# Reading a nanobody interface on a bacterial FMN reductase-like protein

The surface covered by this nanobody lay toward the C-terminal end of a bacterial NADPH-dependent FMN reductase-like domain-containing protein. It comprised a helix bearing both charged and nonpolar side chains, a short strand, and an acidic helix running into a loop.

Target sequence: MNTLILNGSQSSGGSALDSWVGRYGASLERSGADVVEIVRLRDLGIKTCTGCWSCWWATPGLCALHDGMAGLYPKVVAADLVVWAVPLVLGAQNALTKKAQDRMIPLLHPYIELVSGESHHRRRYARYPDLALVVEPGLEDGERDVATVRRLFERFALNCRSRLSFFATTSMDPKEAADETRSA

Starting nanobody sequence: QVQLQESGGGLVQPGGSLRLSCAASGRDFRIDSMSWFRQAPGKEREFVATATHSGRRTFYADSVQGRFTVSRDNAKNTVYLQMNSLKPEDTAVYYCAIGIFSGRYRIYDYWGQGTQVTVSS

The predicted pose of the binder on its target:
């Protein structure tokens, strides 16, 4: 199983989320047939999506912006599972993961549901990975904030023509979360 | 629309057994925990049992540990509660609930209408 973990922590000194994700990834890699890769989103220099839609119309599958996202896209396409590790800030996903999520547009809408016939002639990926969400709540974040972010990621997965196959918070032990991930 | 329908309640003598079912529809719940709660007259709703999304892990209130067993069938979107060695204090309306059971976060967005369990002579 090929798993890609997108670590959304903005902290540059080793965060609690960094440690949690490292243990989670190690627990997922139980045999030589399991491949786990952790990408720190903070290292990619991700530029904010401009909303230009070039990745759909002018250069399908290719974003006009030049940054570390370009190296990420092939890894996403190749994965069986993409895990989003998302810190919450004031009840919402942090800016870094939101930027990365918006920059997934080249991959997320290979088909246009409107005027569907013309959209069907574009290059398409054969499949899309399943998605998982791990939320790190902040000190003041309540249960409803966690549930709201989960629902937003369920919507995001549908837009990727995929499904959310696992959800947890970082208050769950990383080994337990890994065991539950494999059961999904 | 999401619907949760409990069944299997009824009147039973002390020491007897009942099996509750809750069928969920309208959505895929494979990544949700499925739980049972109960509410006796004049009391607050209390947790009874939960099965995690895989069904491999189960958790119980102390008052029912060893007597009740929760299980689920993900192919049918159904959670079950096997209740053995029933006592009069188990008399309550039993509700199924579906949501998040992740560490300390216990968030249930979907609730059934409830099924009455009465344990008396």
């Amino acid at each position: 199983m090929n798993t890609l973990i997108l670590n959304g922590s903005q902290s540059s000194g080793g965060s609690a989320l960094d440690s949690w994700v490292g243990r989670y990834g190690a627990s997922l890699e139980r045999s030589g047939a399991d491949v786990v890769e952790i990408v720190r989103l903070r290292d990619l220099g991700i530029k904010t999506c401009t909303g230009c839609w070039s990745c759909w119309w002018a250069t399908p599958g290719l974003c006009a912006l030049h940054d570390g996202m370009a190296g990420l896209y092939p890894k996403v396409v190749a994965a069986d599972l993409v895990v989003w590790a998302v810190p919450l800030v004031l009840g919402a996903q942090n800016a870094l993961t939101k930027k990365a999520q918006d920059r997934m547009i080249p991959l997320l809408h290979p088909y246009i549901e409107l005027v569907s016939g013309e959209s069907h002639h574009r290059r398409r990926y054969a499949r899309y990975p399943d998605l998982a969400l791990v939320v790190e709540p902040g000190l003041e974040d309540g249960e409803r904030d966690v549930a709201t972010v989960r629902r937003l990621f369920e919507r995001f997965a549908l837009n990727c023509r995929s499904r959310l196959s696992f959800f947890a918070t970082t208050s769950m032990d990383p080994k337990e979360a890994a065991d539950e991930t494999r059961s999904a | 629309q999401v619907q949760l329908q409990e069944s299997g309640g009824g009147l039973v003598q002390p020491g007897g057994s009942l099996r509750l079912s809750c069928a969920a529809s309208g959505r895929d719940f494979r990544i949700d925990s499925m739980s049972w709660f109960r509410q006796a007259p004049g009391k607050e709703r209390e947790f009874v049992a939960t099965a995690t999304h895989s069904g491999r892990r189960t958790f119980y209130a102390d008052s029912v540990q060893g007597r009740f067993t929760v299980s689920r069938d993900n192919a049918k979107n159904t959670v079950y509660l096997q209740m053995n060695s029933l006592k009069p204090e188990d008399t309550a309306v039993y509700y199924c609930a579906i949501g998040i059971f992740s560490g300390r976060y216990r968030i249930y967005d979907y609730w059934g209408q409830g099924t009455q369990v009465t344990v008396s002579s």

All structures here were computed, and every change in binding was a prediction rather than a measurement. Residues are numbered sequentially along each chain, without an antibody numbering scheme. Edits always refer to the binder, and each candidate was made from the parent, the best design up to that point.

## CDR2 and the acidic helix

The first candidate carried H53P+S54K+R57L, all in CDR2. Binder H53 and S54 had hydrogen-bonded to target E180, with H53 also resting against target F166 and E180, while binder R57 had formed a salt bridge with target E176. Set against the starting design, this variant was predicted to be a much stronger binder, and it became the parent.

P53 only grazed target E180, but K54 hydrogen-bonded to the target backbone from E180 to R182. L57 lay against target E176 and made a backbone hydrogen bond to E180. Backbone bonding and closer packing may have outweighed the lost salt bridge, though no single edit could take the credit.

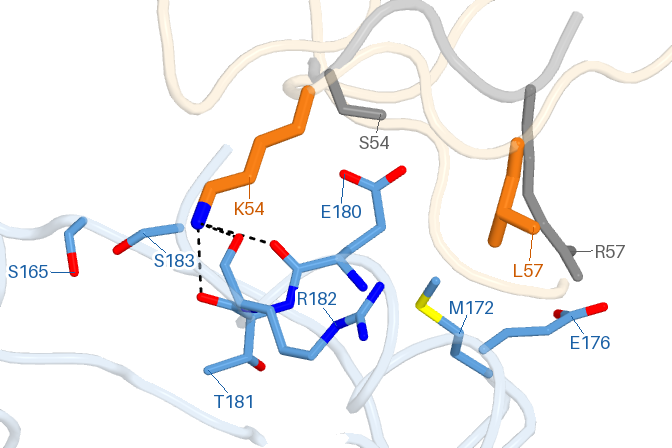
S54K and R57L near target E176 and E180 to S183, with old side chains in gray, new ones in orange and target residues in blue. Throughout, dashed lines are the polar contacts of just the one model drawn; the discussion ignores those that don't recur across predictions.

## CDR3 and its neighbors along the helix and strand

The next candidate combined L57K+I100L+Y105I. Binder L57 had touched target E176 and E180. In CDR3, I100 had sat against target A147, R150 and F167, and Y105 had spread across target P137, E143, V146, T169 and S171. One would expect this variant to bind far more weakly than the parent, which was kept. No reliable bound arrangement emerged, so there were no new contacts to inspect. Isoleucine may have been too small to replace the broad tyrosine ring, but the other edits could also have contributed.

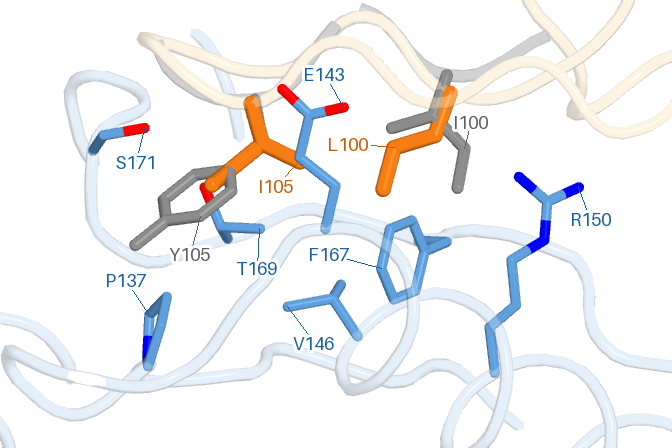
Y105I and I100L with target P137, V146, R150 and F167.

I107V shortened a CDR3 side chain that had leaned on target E143. Following this edit, the nanobody was predicted to bind more tightly, and the candidate became the parent. V107 still touched target E143, and binder Y105 gained contact with target G142, although binder L57 lost its backbone hydrogen bond. Removing one carbon may have let CDR3 settle closer to the start of the helix.

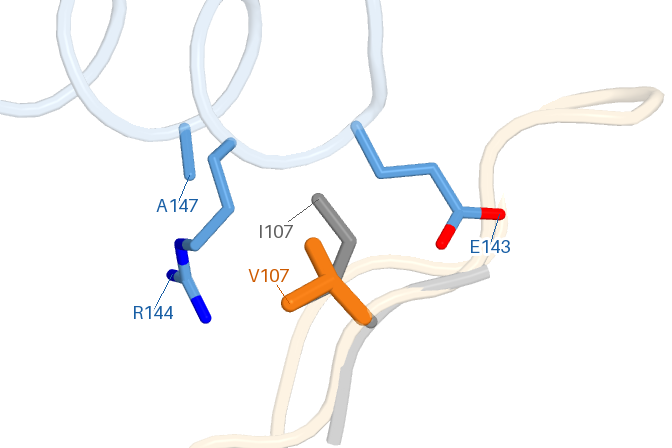
I107V beside target E143, R144 and A147.

Next came L57F+F59M+S102F. Binder L57 had rested on target E176, which F59 only brushed. Binder S102 had lain against target A168 and T169, hydrogen-bonding to both the side chain and backbone of T169. Introduced into the parent, these edits were a large predicted setback and were dropped. The complex could not be modelled with confidence. Phenylalanine at 102 removed a hydroxyl and added bulk against the strand, a plausible but unisolated cause.

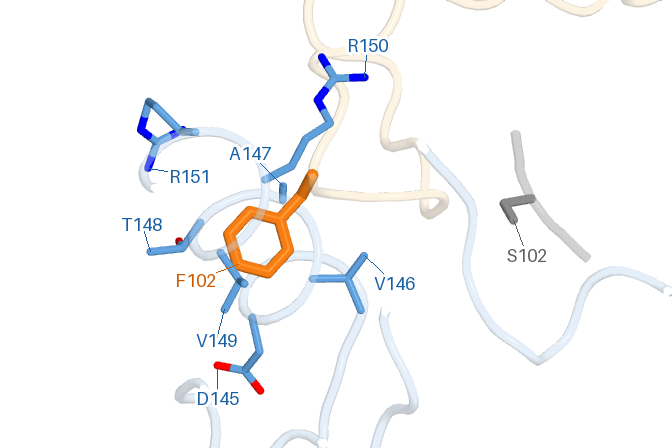
S102F with target V146, A147, R150 and R151.

R104L+D109F replaced charged CDR3 residues with hydrophobic ones. Binder R104 had made a backbone hydrogen bond to target S171, and D109 had, in this parent, paired with target R144. The computed binding outcome was a heavy loss, leaving the parent in place. No convincing pose was found. Leucine could in principle keep a backbone bond, whereas phenylalanine could not form a salt bridge, so D109F was the easier edit to suspect.

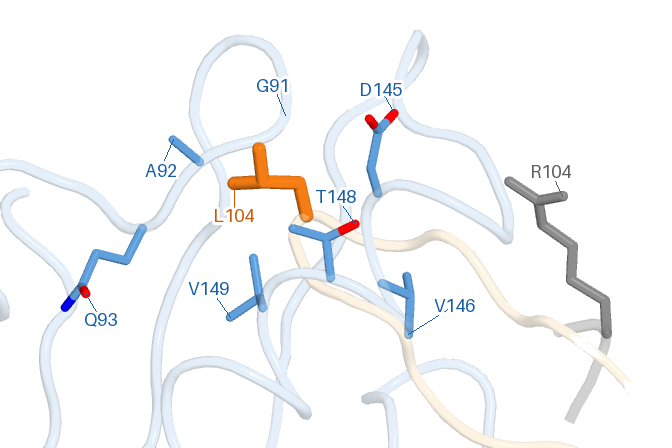
R104L with target Q93, D145, V146 and V149.

## Polar contacts across the loops

R30D+R56N+V107Q touched every CDR. Binder R30 had lain against the like-charged target R163, and V107 against target E143. Binder R56 had packed on target R182 and hydrogen-bonded to the backbone of target D179, E180, R182 and S183. Predicted affinity fell sharply relative to the parent, and the edits were discarded. The variant had no dependable docking position. Aspartate looked a good partner for target R163, but asparagine probably could not span the backbone groups that R56 had reached.

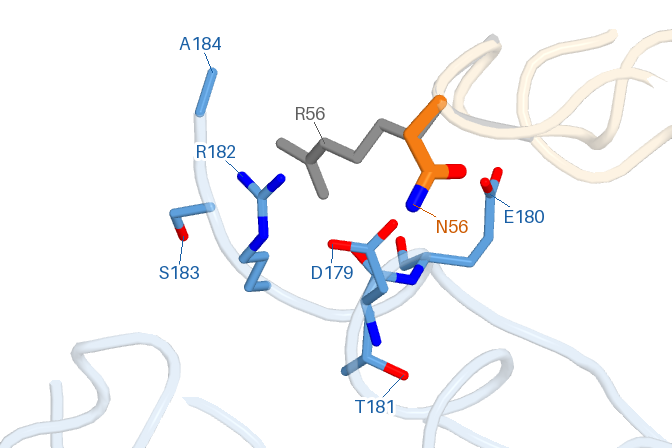
R56N beside the target stretch from D179 to A184.

In D32I+K54G, the edited residues were CDR1 D32, which had a salt bridge with target R150, and CDR2 K54, which had packed on target E180 and hydrogen-bonded to E180 and T181. This variant was predicted to be a much weaker binder than the parent and was set aside. Its placement on the target was uncertain. Losing a charge partner for target R150, loosening CDR2 with glycine, or both could have been responsible.

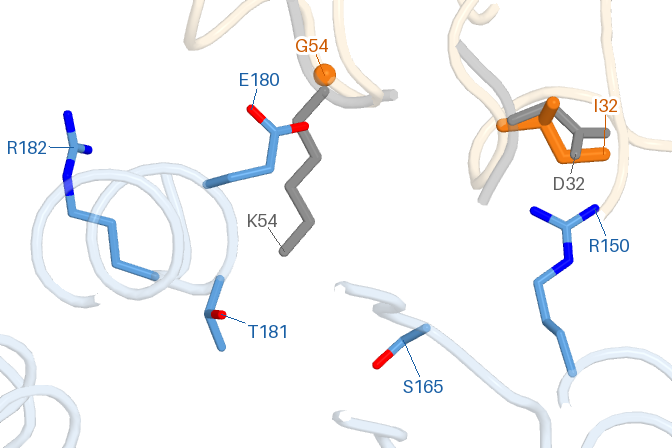
K54G and D32I with target R150, E180, T181 and R182.

G55D+I100L+S102V followed. Binder G55 had scarcely reached target E180, I100 had packed on target A147, R150 and F167, and S102 had hydrogen-bonded to target T169. One would expect far weaker binding than the parent's, so nothing was carried forward. The modelling gave no trustworthy pose. D55 would have brought negative charge toward target E180, and V102 lacked the serine hydroxyl. I100L had now appeared in two unsuccessful candidates, but was never tested alone.

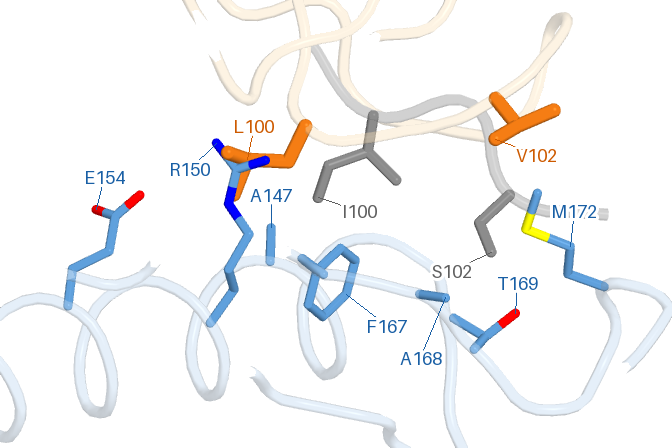
S102V and I100L with target A147, R150, F167 and T169.

## CDR1 and CDR2 around the strand

I31E altered a CDR1 residue nestled among target R150, E154, L164 and S165, with a backbone hydrogen bond to R150. Following this edit, the nanobody was predicted to bind much less tightly, and the parent stayed. No credible complex resulted. Although target R150 offered a positive charge, glutamate would probably have been partly buried beside target E154 and L164, a costly setting for a carboxylate.

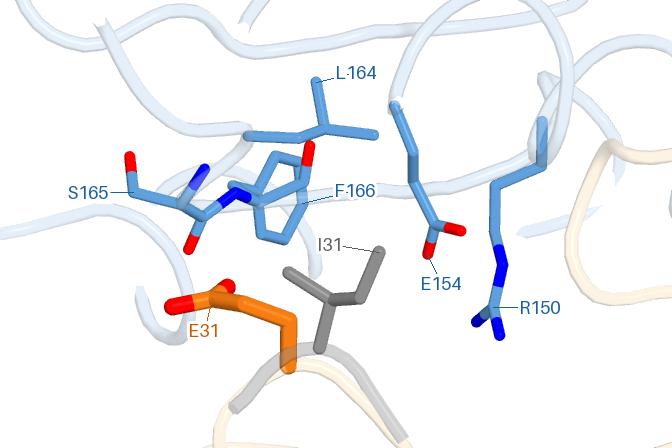
I31E among target R150, E154, L164, S165 and F166.

P53L changed the CDR2 proline that had only grazed target E180. Introduced into the parent, it was a major predicted setback and was not kept. The binder no longer had a well-defined pose, which so light a contact did little to explain. Leucine may have crowded the site or altered the shape of the loop.

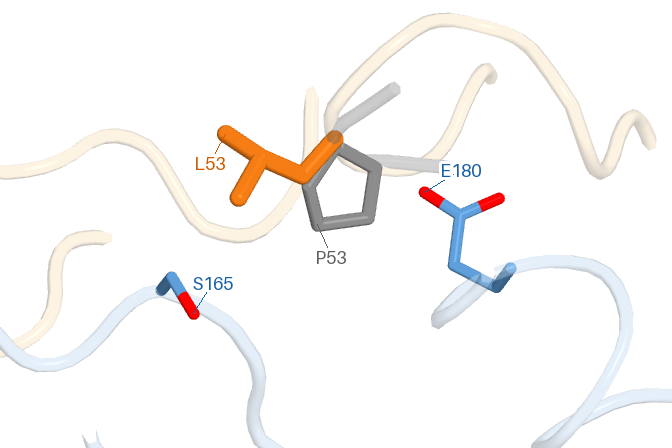
P53L near target S165 and E180.

R27K+S33A edited CDR1. In the parent, binder R27 had sat near the like-charged target R150, while S33 had no lasting target contact. The predicted binding outcome was a gain, and this candidate became the parent. Neither K27 nor A33 touched the target consistently. Relief of repulsion from target R150 was a reasonable inference, but alanine might also have helped indirectly through the loop's conformation.

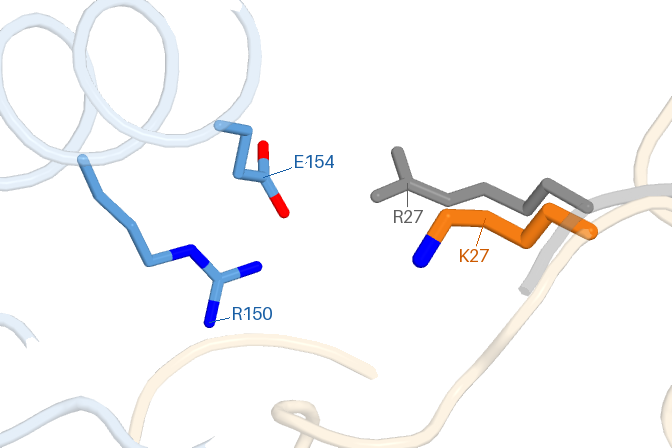
R27K with target R150 and E154.

R30W put an aromatic ring where binder R30 had lain against target R163. Predicted affinity was maintained, so the parent was retained. W30 also packed on target R163 and added a hydrogen bond to the backbone of target L164. Elsewhere, binder R56 lost its packing on target S183, and binder Y105 its contact with target G142. These gains and losses may have cancelled.

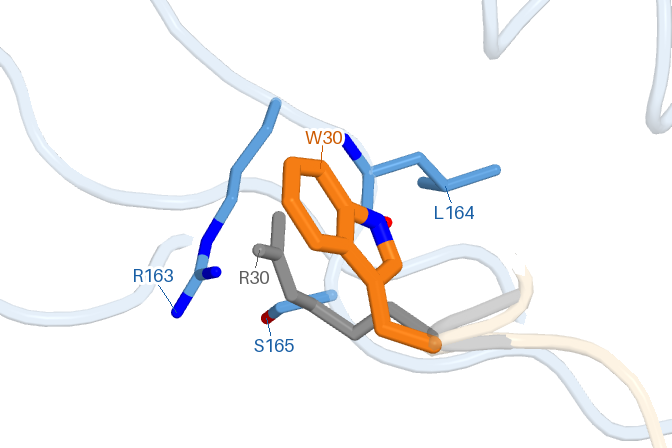
R30W beside target R163, L164 and S165.

## The flanks at target E143 and E180

P53R+L57R+V107L enlarged binder side chains that had rested on target E180, E176 and E143, respectively. Set against the parent, the variant was predicted to be a far weaker binder and was dropped. It could not be placed reliably on the target. Arginines facing glutamates looked attractive, and R57 had been present at the start, but added bulk at 53 or 107 may have outweighed any charge pairing.

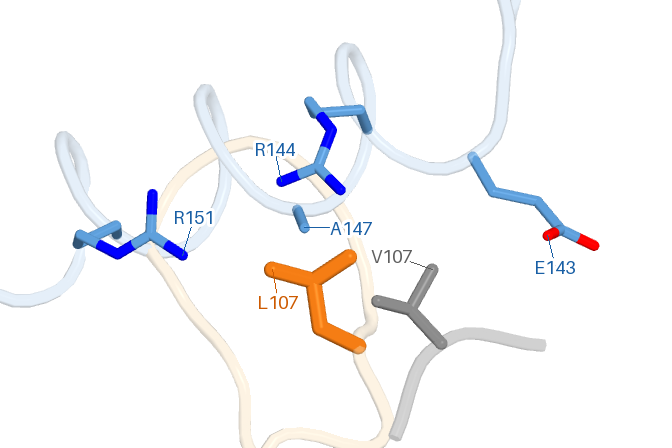
V107L near target E143, R144, A147 and R151.

P53A replaced the binder proline, by now packed on target E180, with another small residue. One would expect this variant to bind about as tightly as the parent, which remained in place. A53 made a backbone hydrogen bond to target E180. Together with P53L, this suggested that compactness mattered more than the proline ring itself, although the starting design had accommodated histidine among different neighbors.

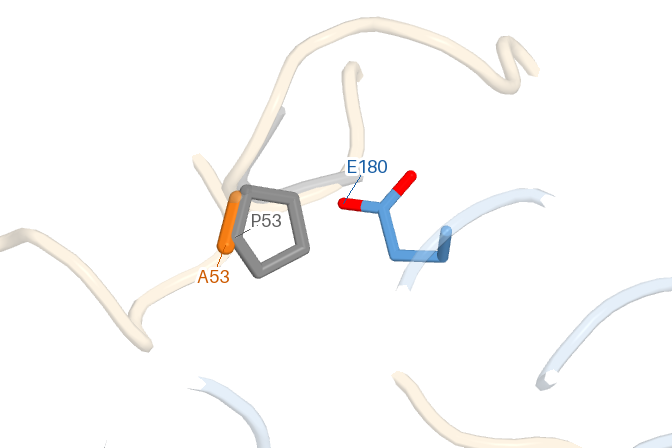
P53A beside target E180.

I31F+L57Y+R104H introduced rings into every CDR. Binder I31 had packed among target R150, E154 and L164 to F166, L57 had rested on target E176, and R104 had made a backbone hydrogen bond to target S171. Following these edits, the nanobody was predicted to bind far less tightly, and the parent stood. No secure binding geometry appeared. Phenylalanine may have overfilled the niche of I31, though the edits could not be separated.

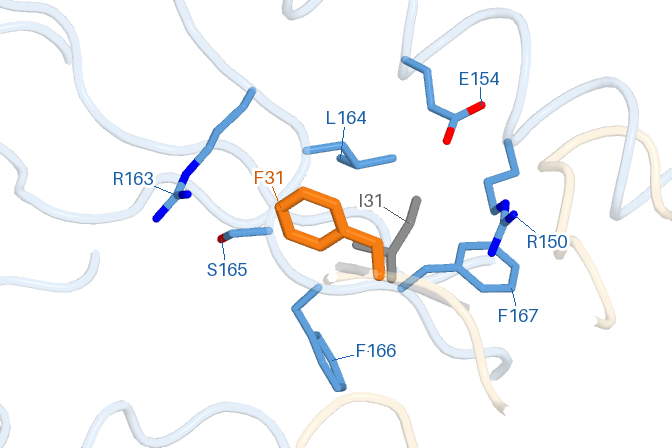
I31F among target R150, E154, L164 and F166.

## The whole interface

The best design carried R27K+S33A+H53P+S54K+R57L+I107V. It was predicted to bind far better than the start, with moderate confidence in its modelled interface.

Final nanobody sequence: QVQLQESGGGLVQPGGSLRLSCAASGKDFRIDAMSWFRQAPGKEREFVATATPKGRLTFYADSVQGRFTVSRDNAKNTVYLQMNSLKPEDTAVYYCAIGIFSGRYRVYDYWGQGTQVTVSS

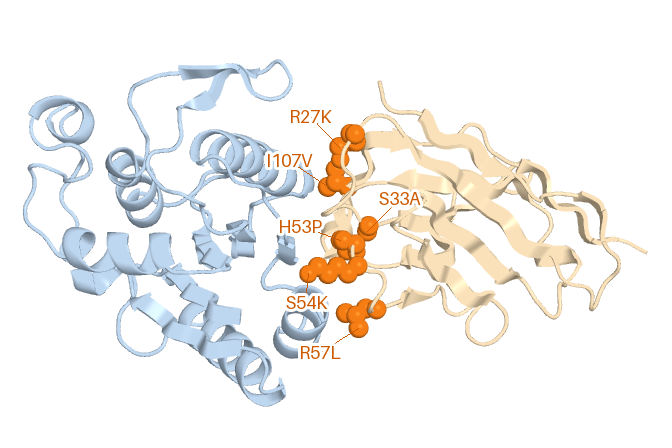
The final complex, with the target in pale blue, the binder in pale orange and side chains that differ from the start as orange spheres.

In CDR1, the predictions favored hydrophobic I31 between the target's helix and strand, with acidic D32 facing target R150. Position 30 accepted arginine or tryptophan, and lysine at 27 was favored together with alanine at 33. In CDR2, they favored a small proline or alanine at 53, long basic K54 and R56 reaching the target backbone around E180 to S183, and L57 against target E176. In CDR3, the favored design kept I100 on target A147 and F167, the small hydroxyl-bearing S102 at target T169, the broad ring of Y105 over target P137 and V146, and compact V107 at target E143.

The clearest changes to avoid, according to the predictions, were glutamate at 31 and leucine at 53, each tested alone. Removing the polar side chains at 32, 54, 56, 102 or 109, or shrinking Y105, also looked risky, but that evidence came only from combined edits.